# Antibody side chains at the surface of a clan AA aspartic protease

The target is a clan AA aspartic protease from the PVC group of bacteria, possibly a single domain of it. The binding site consists mostly of β-strands, bordered by loops and a helix. All structures and binding effects described here are model predictions, not experimental findings.

Target sequence: MIWGVVNARREAVVTLHLRGPDGAEISVDAVVDSGFSGSLTLPAATVTTLGLTRQSGGSAIFADGSSHSFDIFAAEVEWDGNWRTILVSAVGTETLMGMGLLVGHELRIEVVPGGEVEINPLP

Starting antibody Fv: VH: EVKLVESGGGLVKPGGSLKLSCAASGFLFEFNHMSWVRQTPEKRLEWVVSIWPSGDENYLDSVKGRFTVSRDNARNILYLQMTSLRSEDTAMYFCARILFIGSSSYGAMDVWGAGTSVTVSS VL: DVLMTQTPLSLPVSLGDQASISCRSSQTLQRRKGRNFLDWFLQKPGQSPKLLIYKASERFSGVPDRFSGSGSGTDFTLKISRVEAEDLGVYYCFQHLGLQATFGGGTKLEIK

Backbone model:
């Protein structure tokens, strides 16, 4: 079970525990973005703080038609009491949680400020 | 060792302003939720404001529009800018770190500073 | 606004007694799956508050097992099985459901 809260801007926010390869641990506030197909984005500074290991590169076409390259890293996320390895895109300035991380789960959101965010495993 | 040290309190007249500081050490400040909590002379505790790493700010209704929280992640300092001060704002002001405990997204104020005193009086 | 009512306001005890402190909220603090957004703090004389219990019933690290929290929804209890001198001070319950947070008025635990 993963839980979060809807903020004053009506974003669904989930606090995630992340761990890097050398054992550095942080909490990050991730905004749930069902339009993002990957697992997680992180700002480059957060990637550096965790000491993450580059796995590959990627590119994306942004809404303005521009193309941007970014790096992909491996990190661990604490998910329902267990550490799970995920791929992290070092792109943008926000921490976004995408559909790739939600695979196999139901997402329930009470869309009001202070409302519940709930991520439950599917049967 | 996680440590929080408040400063900037003092005596101020009604309608005046003060800026409080909270110096943090021993943890990765920029990734933590932080709060200001005050204790009135009657020993009542009041949560004043929380600030999230994302920049979200949630205020006690009676201070909204008068108080502004901010953080300087490079210097590990939490601030509280207080304006239009009233006598009911007289209190000891604490800063607190919010620790997210376990795999559930549950945060609790696990470390508090010693506080800084604010007196609003004519 | 969520109102938090603590009773009693003052609780005189002898050392070794059991103590029981009540906290009631004007709204449920319980989310799905039994999560209650209720914490307990102790403020000893001359000190800042310290976390004792989180999530209504979970003892924070280093808190002796003579402290226990119970309850759900709107009614919560903190018990001390055998009061020791270092337990004296003011106990506060604290709710943080949603985006706002509220303390109870406090219960002073003191010697008879």
């Amino acid at each position: 079970m993963i839980w979060g809260v809807v903020n004053a801007r009506r974003e669904a926010v989930v606090t995630l525990h992340l761990r890097g390869p050398d054992g550095a641990e942080i909490s990050v506030d991730a905004v749930v973005d069902s339009g993002f197909s990957g697992s997680l984005t992180l700002p480059a500074a957060t990637v550096t703080t965790l000491g993450l290991t580059r796995q590959s590169g990627g590119s994306a076409i942004f809404a303005d038609g521009s193309s941007h390259s970014f790096d992909i890293f491996a990190a661990e996320v604490e998910w329902d009491g267990n550490w799970r390895t995920i791929l992290v895109s070092a792109v943008g300035t926000e921490t976004l949680m995408g559909m790739g991380l939600l695979v196999g789960h139901e997402l329930r959101i009470e869309v009001v400020p202070g409302g519940e965010v709930e991520i439950n495993p599917l049967p | 060792e996680v440590k929080l040290v408040e400063s900037g309190g003092g005596l101020v007249k009604p309608g005046g302003s003060l800026k409080l500081s909270c110096a943090a050490s021993g943890f990765l400040f920029e990734f933590n939720h932080m709060s200001w909590v005050r204790q009135t002379p009657e020993k009542r505790l009041e949560w004043v404001v929380s600030i999230w790493p994302s920049g979200d700010e949630n205020y006690l209704d009676s201070v909204k529009g008068r108080f502004t929280v901010s953080r300087d992640n490079a210097r590990n300092i939490l601030y509280l800018q207080m304006t239009s001060l009233r006598s009911e704002d007289t209190a000891m002001y604490f800063c607190a770190r919010i620790l997210f405990i376990g795999s559930s997204s549950y945060g609790a104020m696990d470390v508090w500073g010693a506080g800084t005193s604010v007196t609003v009086s004519s | 606004d969520v109102l938090m009512t603590q009773t009693p306001l003052s609780l005189p005890v002898s050392l070794g007694d059991q103590a029981s402190i009540s906290c009631r909220s004007s709204q449920t603090l319980q989310r799905r799956k039994g999560r209650n957004f209720l914490d307990w703090f102790l403020q000893k004389p001359g000190q800042s508050p310290k976390l004792l219990i989180y999530k209504a019933s979970e003892r924070f690290s280093g808190v002796p097992d003579r402290f226990s929290g119970s309850g759900s929804g709107t009614d919560f209890t903190l018990k001390i099985s055998r009061v020791e001198a270092e337990d004296l001070g003011v106990y506060y319950c604290f709710q943080h459901l949603g985006l706002q947070a509220t303390f109870g008025g406090g219960t002073k635990l003191e010697i008879k």

Numbering is sequential along each chain. Binder residues are marked VH or VL, and unmarked residues belong to the target. Each trial modifies the working design, the best so far, and is compared with it.

## The Ile26, Thr15 and Asp29 strands

Trial 1 combines VH F31Y, VH S103P and VL R35W. VH Phe31 packs against Ile26, Thr46 and Thr49, VH Ser103 touches Glu78, and VL Arg35 lies on Trp3 while pairing with Glu116. Predicted affinity falls sharply. The tyrosine adds hydrogen bonds to the threonines, but the Glu116 salt bridge disappears and neighbouring contacts loosen, which may outweigh them.

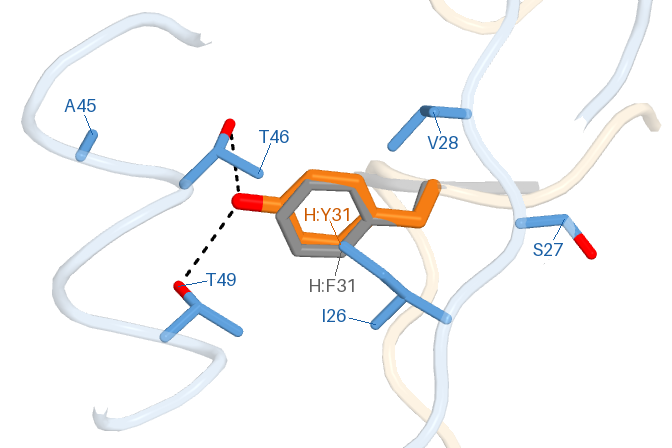
VH F31Y beside target Ile26, Thr46 and Thr49, with the old side chain gray, the new one orange and target residues blue. Here and below, any dashes link polar atoms that lie close in one sampled model; the description keeps to bonds found in a majority of the models.

Trial 2 makes VH N58D, VH F100P, VL H96N and VL Q100P. VH Phe100 rests on Thr15, VH Asn58 grazes Ala8, and neither VL residue makes steady contact. The design ranks far worse. No reliable binding pose emerges, so the cause cannot be located.

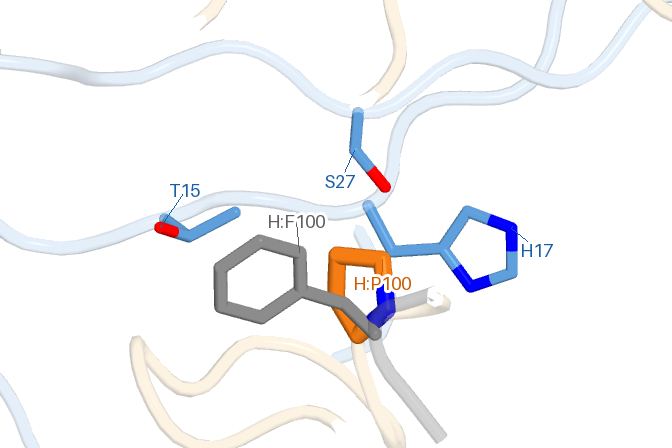
VH F100P with target Thr15, His17 and Ser27.

Trial 3 introduces VH H33R, VH P53S and VL R35Y. VH His33 hydrogen-bonds to Asp29, VH Pro53 skims it, and VL Arg35 contacts Trp3 and Glu116. Predicted affinity is essentially unchanged, and the starting design stays. The new arginine forms a salt bridge with Asp29 and the serine hydrogen-bonds to it, perhaps offsetting the lost Glu116 pairing.

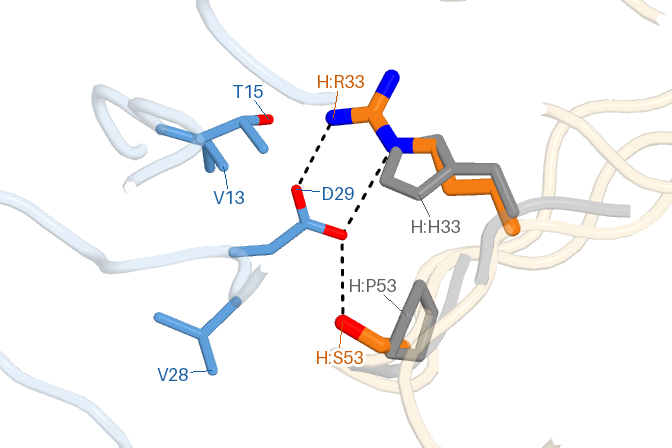
VH H33R and P53S near target Thr15 and Asp29.

## The strand face and its flanking loops

In trial 4 the changes are VH L28S, VH S54R, VH N58R and VL G98Y, all at positions with little or no target contact. The modelled interface deteriorates. VH Arg54 pairs with Glu11 and Glu94 but approaches the like-charged Arg9, while VL Leu99 loses Asn7 and Ala8. Repulsion and lost packing may cancel the new salt bridges.

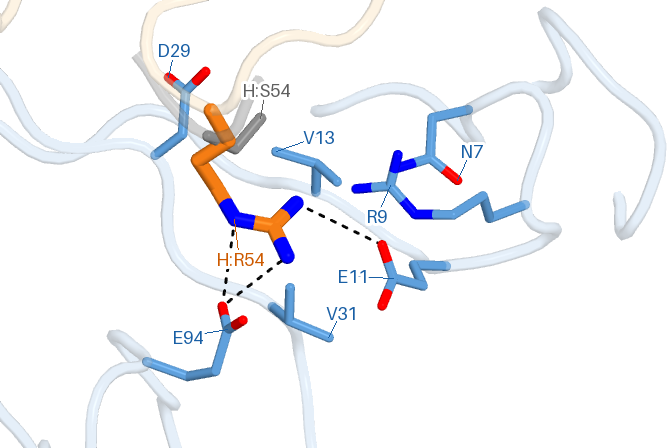
VH S54R among target Arg9, Glu11, Asp29 and Glu94.

Trial 5 tests VH L28F, F100V, G102T and S103T. VH Leu28 brushes Ile26, VH Phe100 covers Thr15, the VH Gly102 backbone bonds to His17, and VH Ser103 touches Glu78. The result is a predicted loss. Although VH Phe28 adds packing and VH Thr102 bonds to Glu78, backbone hydrogen bonds involving His17 and Thr15 vanish, suggesting a less favorable fit for CDR-H3.

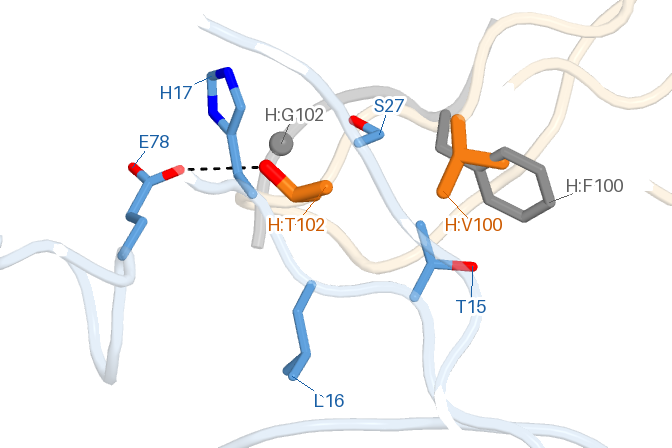
VH G102T and F100V near target Thr15, His17 and Glu78, with the old binder laid onto the new pose.

Trial 6 brings together VH P53G, VH S104R and VL L99M. The VH residues only graze Asp29 and Trp3, respectively, whereas VL Leu99 nestles against Asn7, Ala8, Pro113 and Gly114. Predicted affinity falls steeply. The model finds no dependable pose, leaving the loss unexplained.

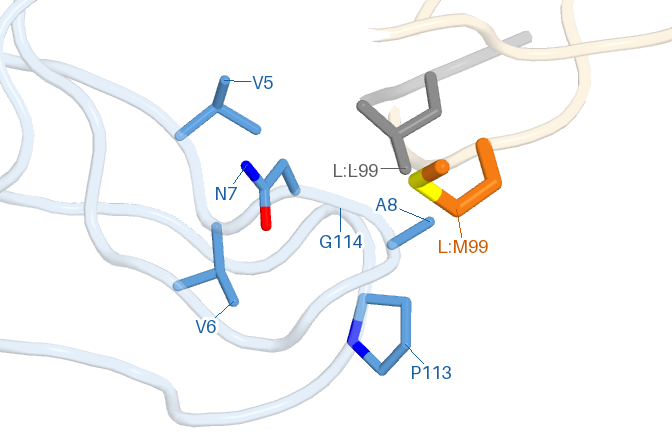
VL L99M with target Asn7, Ala8, Pro113 and Gly114.

Trial 7 applies VH W52R, VH P53I, VH S105G and VL L97R. VH Trp52 covers Val5, Asn7 and Val13, VH Pro53 skims Asp29, and VH Ser105 bonds to the backbone of Trp3 and Thr15. VL Leu97 has no steady partner. Predicted affinity rises, and these changes enter the working design.

VH Arg52 now hydrogen-bonds to Thr15 and pairs with Asp29, while VH Ile53 packs along Ser27, Val28 and Asp29. VH His33 switches to Thr15, and VH Ser54 bonds to Asp29. This polar network, supported by aliphatic packing, plausibly repays the lost aromatic contact, though no change is tested alone.

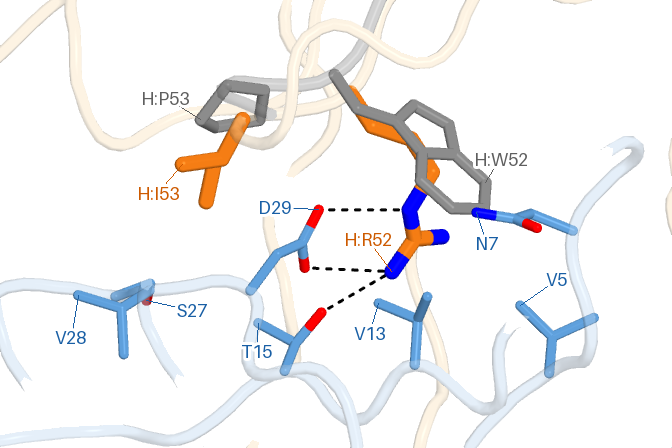
VH W52R and P53I near target Val13, Thr15, Ser27 and Asp29.

## CDR-H1 and the Arg9 loop

Trial 8 comprises VH L28R, F31Y, D56Y and S103M. VH Phe31 packs on Ile26 and Thr49, and VH Asp56 bonds to Asn7 and pairs with Arg9. The other two positions make only glancing contacts. A large predicted loss follows. VH Tyr31 contacts Glu25 instead of Thr49, and VH Tyr56 gives up both polar interactions for a bond to the Ala8 backbone, probably a poor exchange.

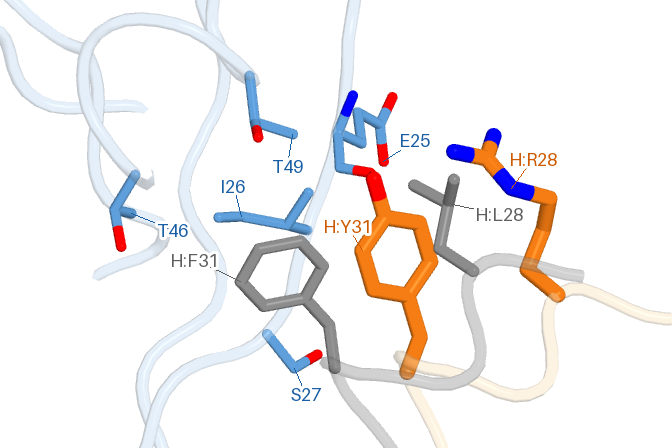
VH F31Y and L28R near target Glu25, Ile26 and Thr49.

Trial 9 makes VH L28A, F31T, S54K and G105Y. VH Phe31 sits on Ile26 and Thr49, VH Ser54 bonds to Asp29, and VH Leu28 and Gly105 lie at the fringe of the interface. The variant ranks much worse. VH Lys54 gains a salt bridge to Glu11, but the smaller VH Thr31 misses Thr49, and hydrogen bonds from VH His33 to Thr15 and VH Gly102 to His17 break. These losses may dominate.

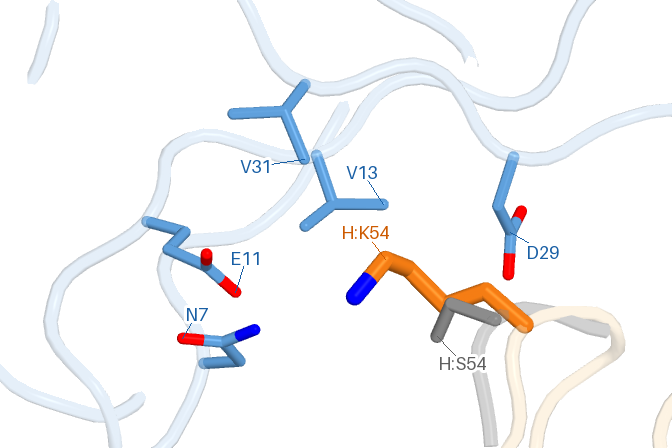
VH S54K near target Glu11, Val13, Asp29 and Val31.

Trial 10 combines VH S54R, VH D56N, VL K33R and VL L99I. VH Ser54 binds Asp29, and VH Asp56 binds Asn7 and Arg9. VL Lys33 contacts Met1, Trp3, Glu118 and Asn120, and VL Leu99 touches Pro113 and Gly114. Predicted affinity falls. The VL replacements keep most contacts. VH Arg54 again reaches Glu11 and Glu94 but loses the Asp29 hydrogen bonds, and neutral VH Asn56 cannot balance the nearby Arg9, a possible source of the decline.

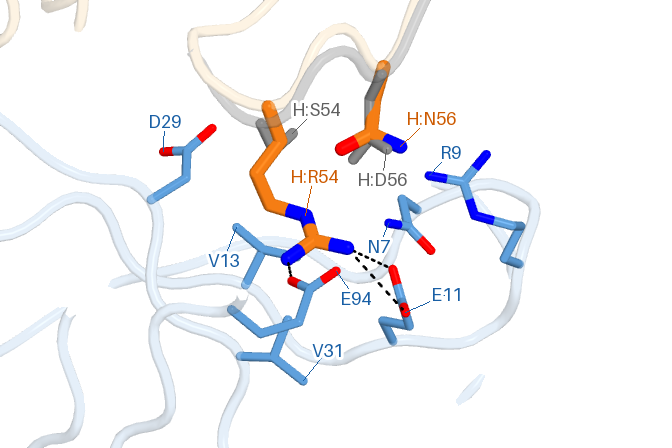
VH S54R and D56N near target Asn7, Arg9, Glu11 and Glu94.

## Trp3 and the acidic strand

Trial 11 introduces VH I53H, VH D56Y, VL R31Q and VL R35S. VH Ile53 lines Ser27 to Asp29, and VH Asp56 engages Asn7 and Arg9. VL Arg31 and Arg35 pair with Glu110 and Glu116, respectively. The modelled interface deteriorates markedly. The replacements lose their predecessors' salt bridges, and VH His53 leaves Ser27. A new pairing of VL Arg97 with Glu116 apparently cannot compensate.

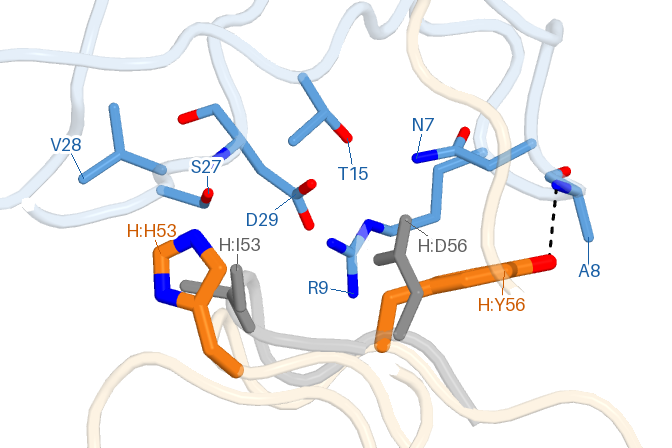
VH I53H and D56Y near target Asn7, Arg9, Ser27 and Asp29.

Trial 12 tests VH F31L, VH R52V, VL R32K and VL R35I. VH Phe31 packs on Ile26 and Thr49, VH Arg52 binds Thr15 and Asp29, and VL Arg32 and Arg35 pair with Glu118 and Glu116, respectively. The predicted loss is large. No trustworthy pose is found, so blaming the simultaneous disturbance of several anchors is only conjecture.

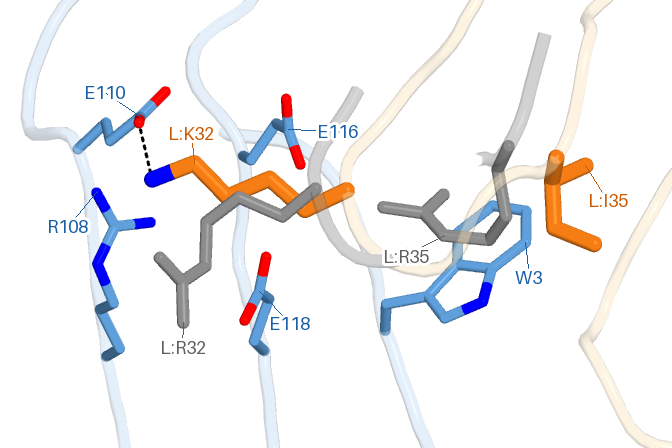
VL R32K and R35I with target Trp3, Glu116 and Glu118.

Trial 13 consists of VH F31M, VH S104Q, VL R31Y and VL R35L. VH Phe31 contacts Ile26 and Thr49, VH Ser104 grazes Trp3, and the VL arginines pair with Glu110 and Glu116. The design ranks worse. VH Gln104 and VL Tyr31 add packing on Trp3, but this seems insufficient to replace the salt bridges and the Thr49 contact that methionine misses.

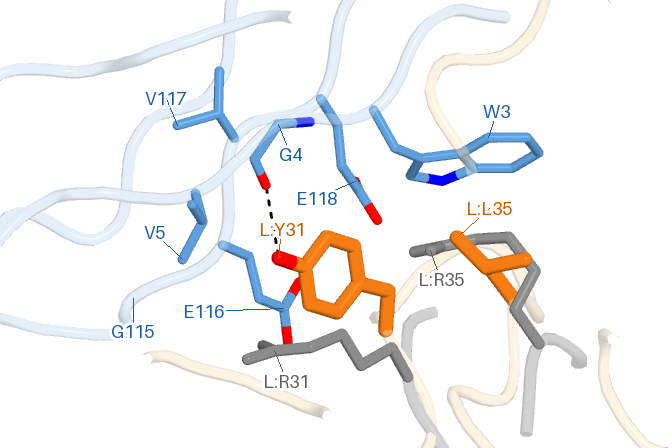
VL R31Y and R35L near target Trp3, Glu116 and Glu118.

## CDR-H3 and the surrounding loops

Trial 14 makes VH F100P, VH A108I and VL G98P. VH Phe100 rests on Thr15 and His17, while the other two lack steady contacts. The modelled interface improves, and all three changes are carried forward.

VH Pro100 packs on Thr15 and Ser27, VL Pro98 reaches Val5, and VH Ile108 stays off the target. VH Ser103 now touches Leu16 and hydrogen-bonds to His17 and Glu78. The prolines may hold their loops in suitable shapes. Since VH F100P also appears in trial 2, its effect probably depends on the surrounding sequence.

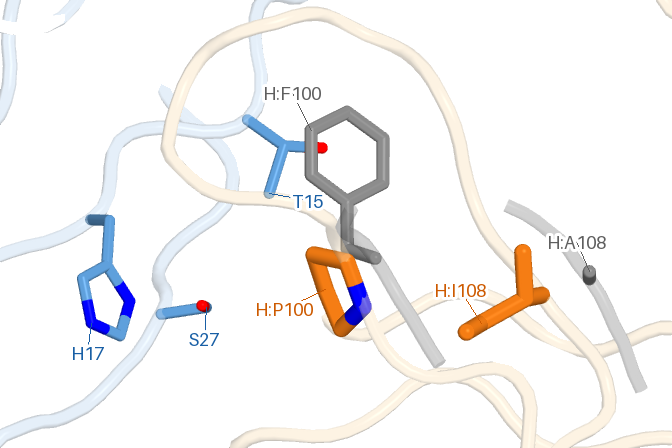
VH F100P and A108I, with target Thr15, His17 and Ser27.

Trial 15 combines VH S54K with VL K33D, R35I and H96N. VH Ser54 bonds to Asp29, VL Lys33 touches Met1, VL Arg35 now only grazes Trp3, and VL His96 has no steady partner. The outcome is a predicted gain, and the variant becomes the working design.

VH Lys54 pairs with Glu11, packs on Val13, Asp29 and Val31, and retains the backbone bond to Asp29. This may outweigh its proximity to Arg9 and the loss of the VH Arg52 salt bridge. Unlike in trial 9, VH Phe31 is intact. VL Arg35 is probably expendable here because it has already left Glu116.

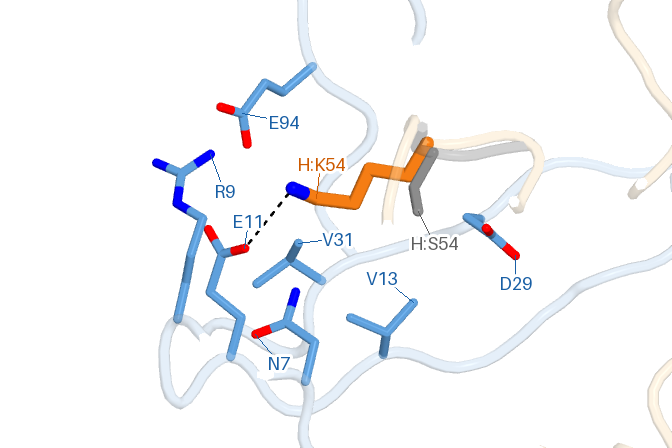
VH S54K among target Arg9, Glu11, Val13, Asp29 and Val31.

## What the target asks of a binder

The best design accumulates the changes of trials 7, 14 and 15. It ranks far better than the start, with a confidently predicted interface.

Final Fv: VH: EVKLVESGGGLVKPGGSLKLSCAASGFLFEFNHMSWVRQTPEKRLEWVVSIRIKGDENYLDSVKGRFTVSRDNARNILYLQMTSLRSEDTAMYFCARILPIGSSGYGIMDVWGAGTSVTVSS VL: DVLMTQTPLSLPVSLGDQASISCRSSQTLQRRDGINFLDWFLQKPGQSPKLLIYKASERFSGVPDRFSGSGSGTDFTLKISRVEAEDLGVYYCFQNRPLQATFGGGTKLEIK

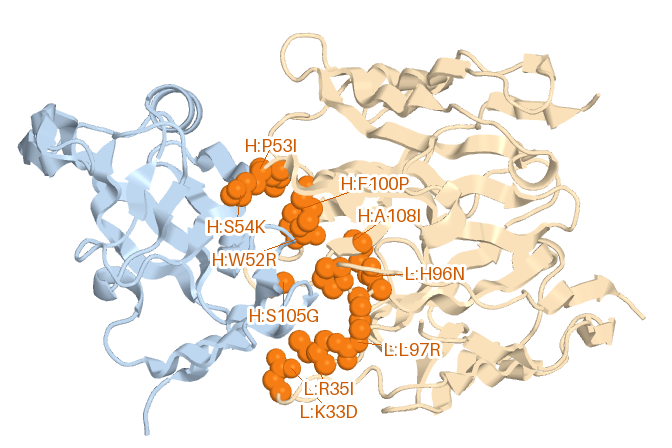
The final complex, with the target pale blue, the binder pale orange and side chains that differ from the start as orange spheres.

The predictions favor a mixed surface. VH Phe31 supplies a nonpolar ring for Ile26, Thr46 and Thr49. On the central strands, VH His33 and Arg52 hydrogen-bond to Thr15, aliphatic VH Ile53 lines Ser27 to Asp29, and VH Lys54 offers both packing and a positive charge for Glu11. VH Asp56 bonds to Asn7. In CDR-H3, compact VH Pro100 fits against Thr15 and Ser27, and small, polar VH Ser103 engages His17 and Glu78.

Positive VL Arg32 and Arg97 meet Glu118 and Glu116. VL Arg31, Phe37 and Pro98 pack around Trp3, and VL Leu99 rests on Gly114.

The predictions argue against replacing VH Phe31, VH Asp56, VL Arg31 or VL Leu99, and against arginine at VH position 54. Every trial making such a change ranks worse, though always alongside other changes. In these models, a new salt bridge or hydrogen bond is not worth pursuing without checking which neighbouring contacts it costs.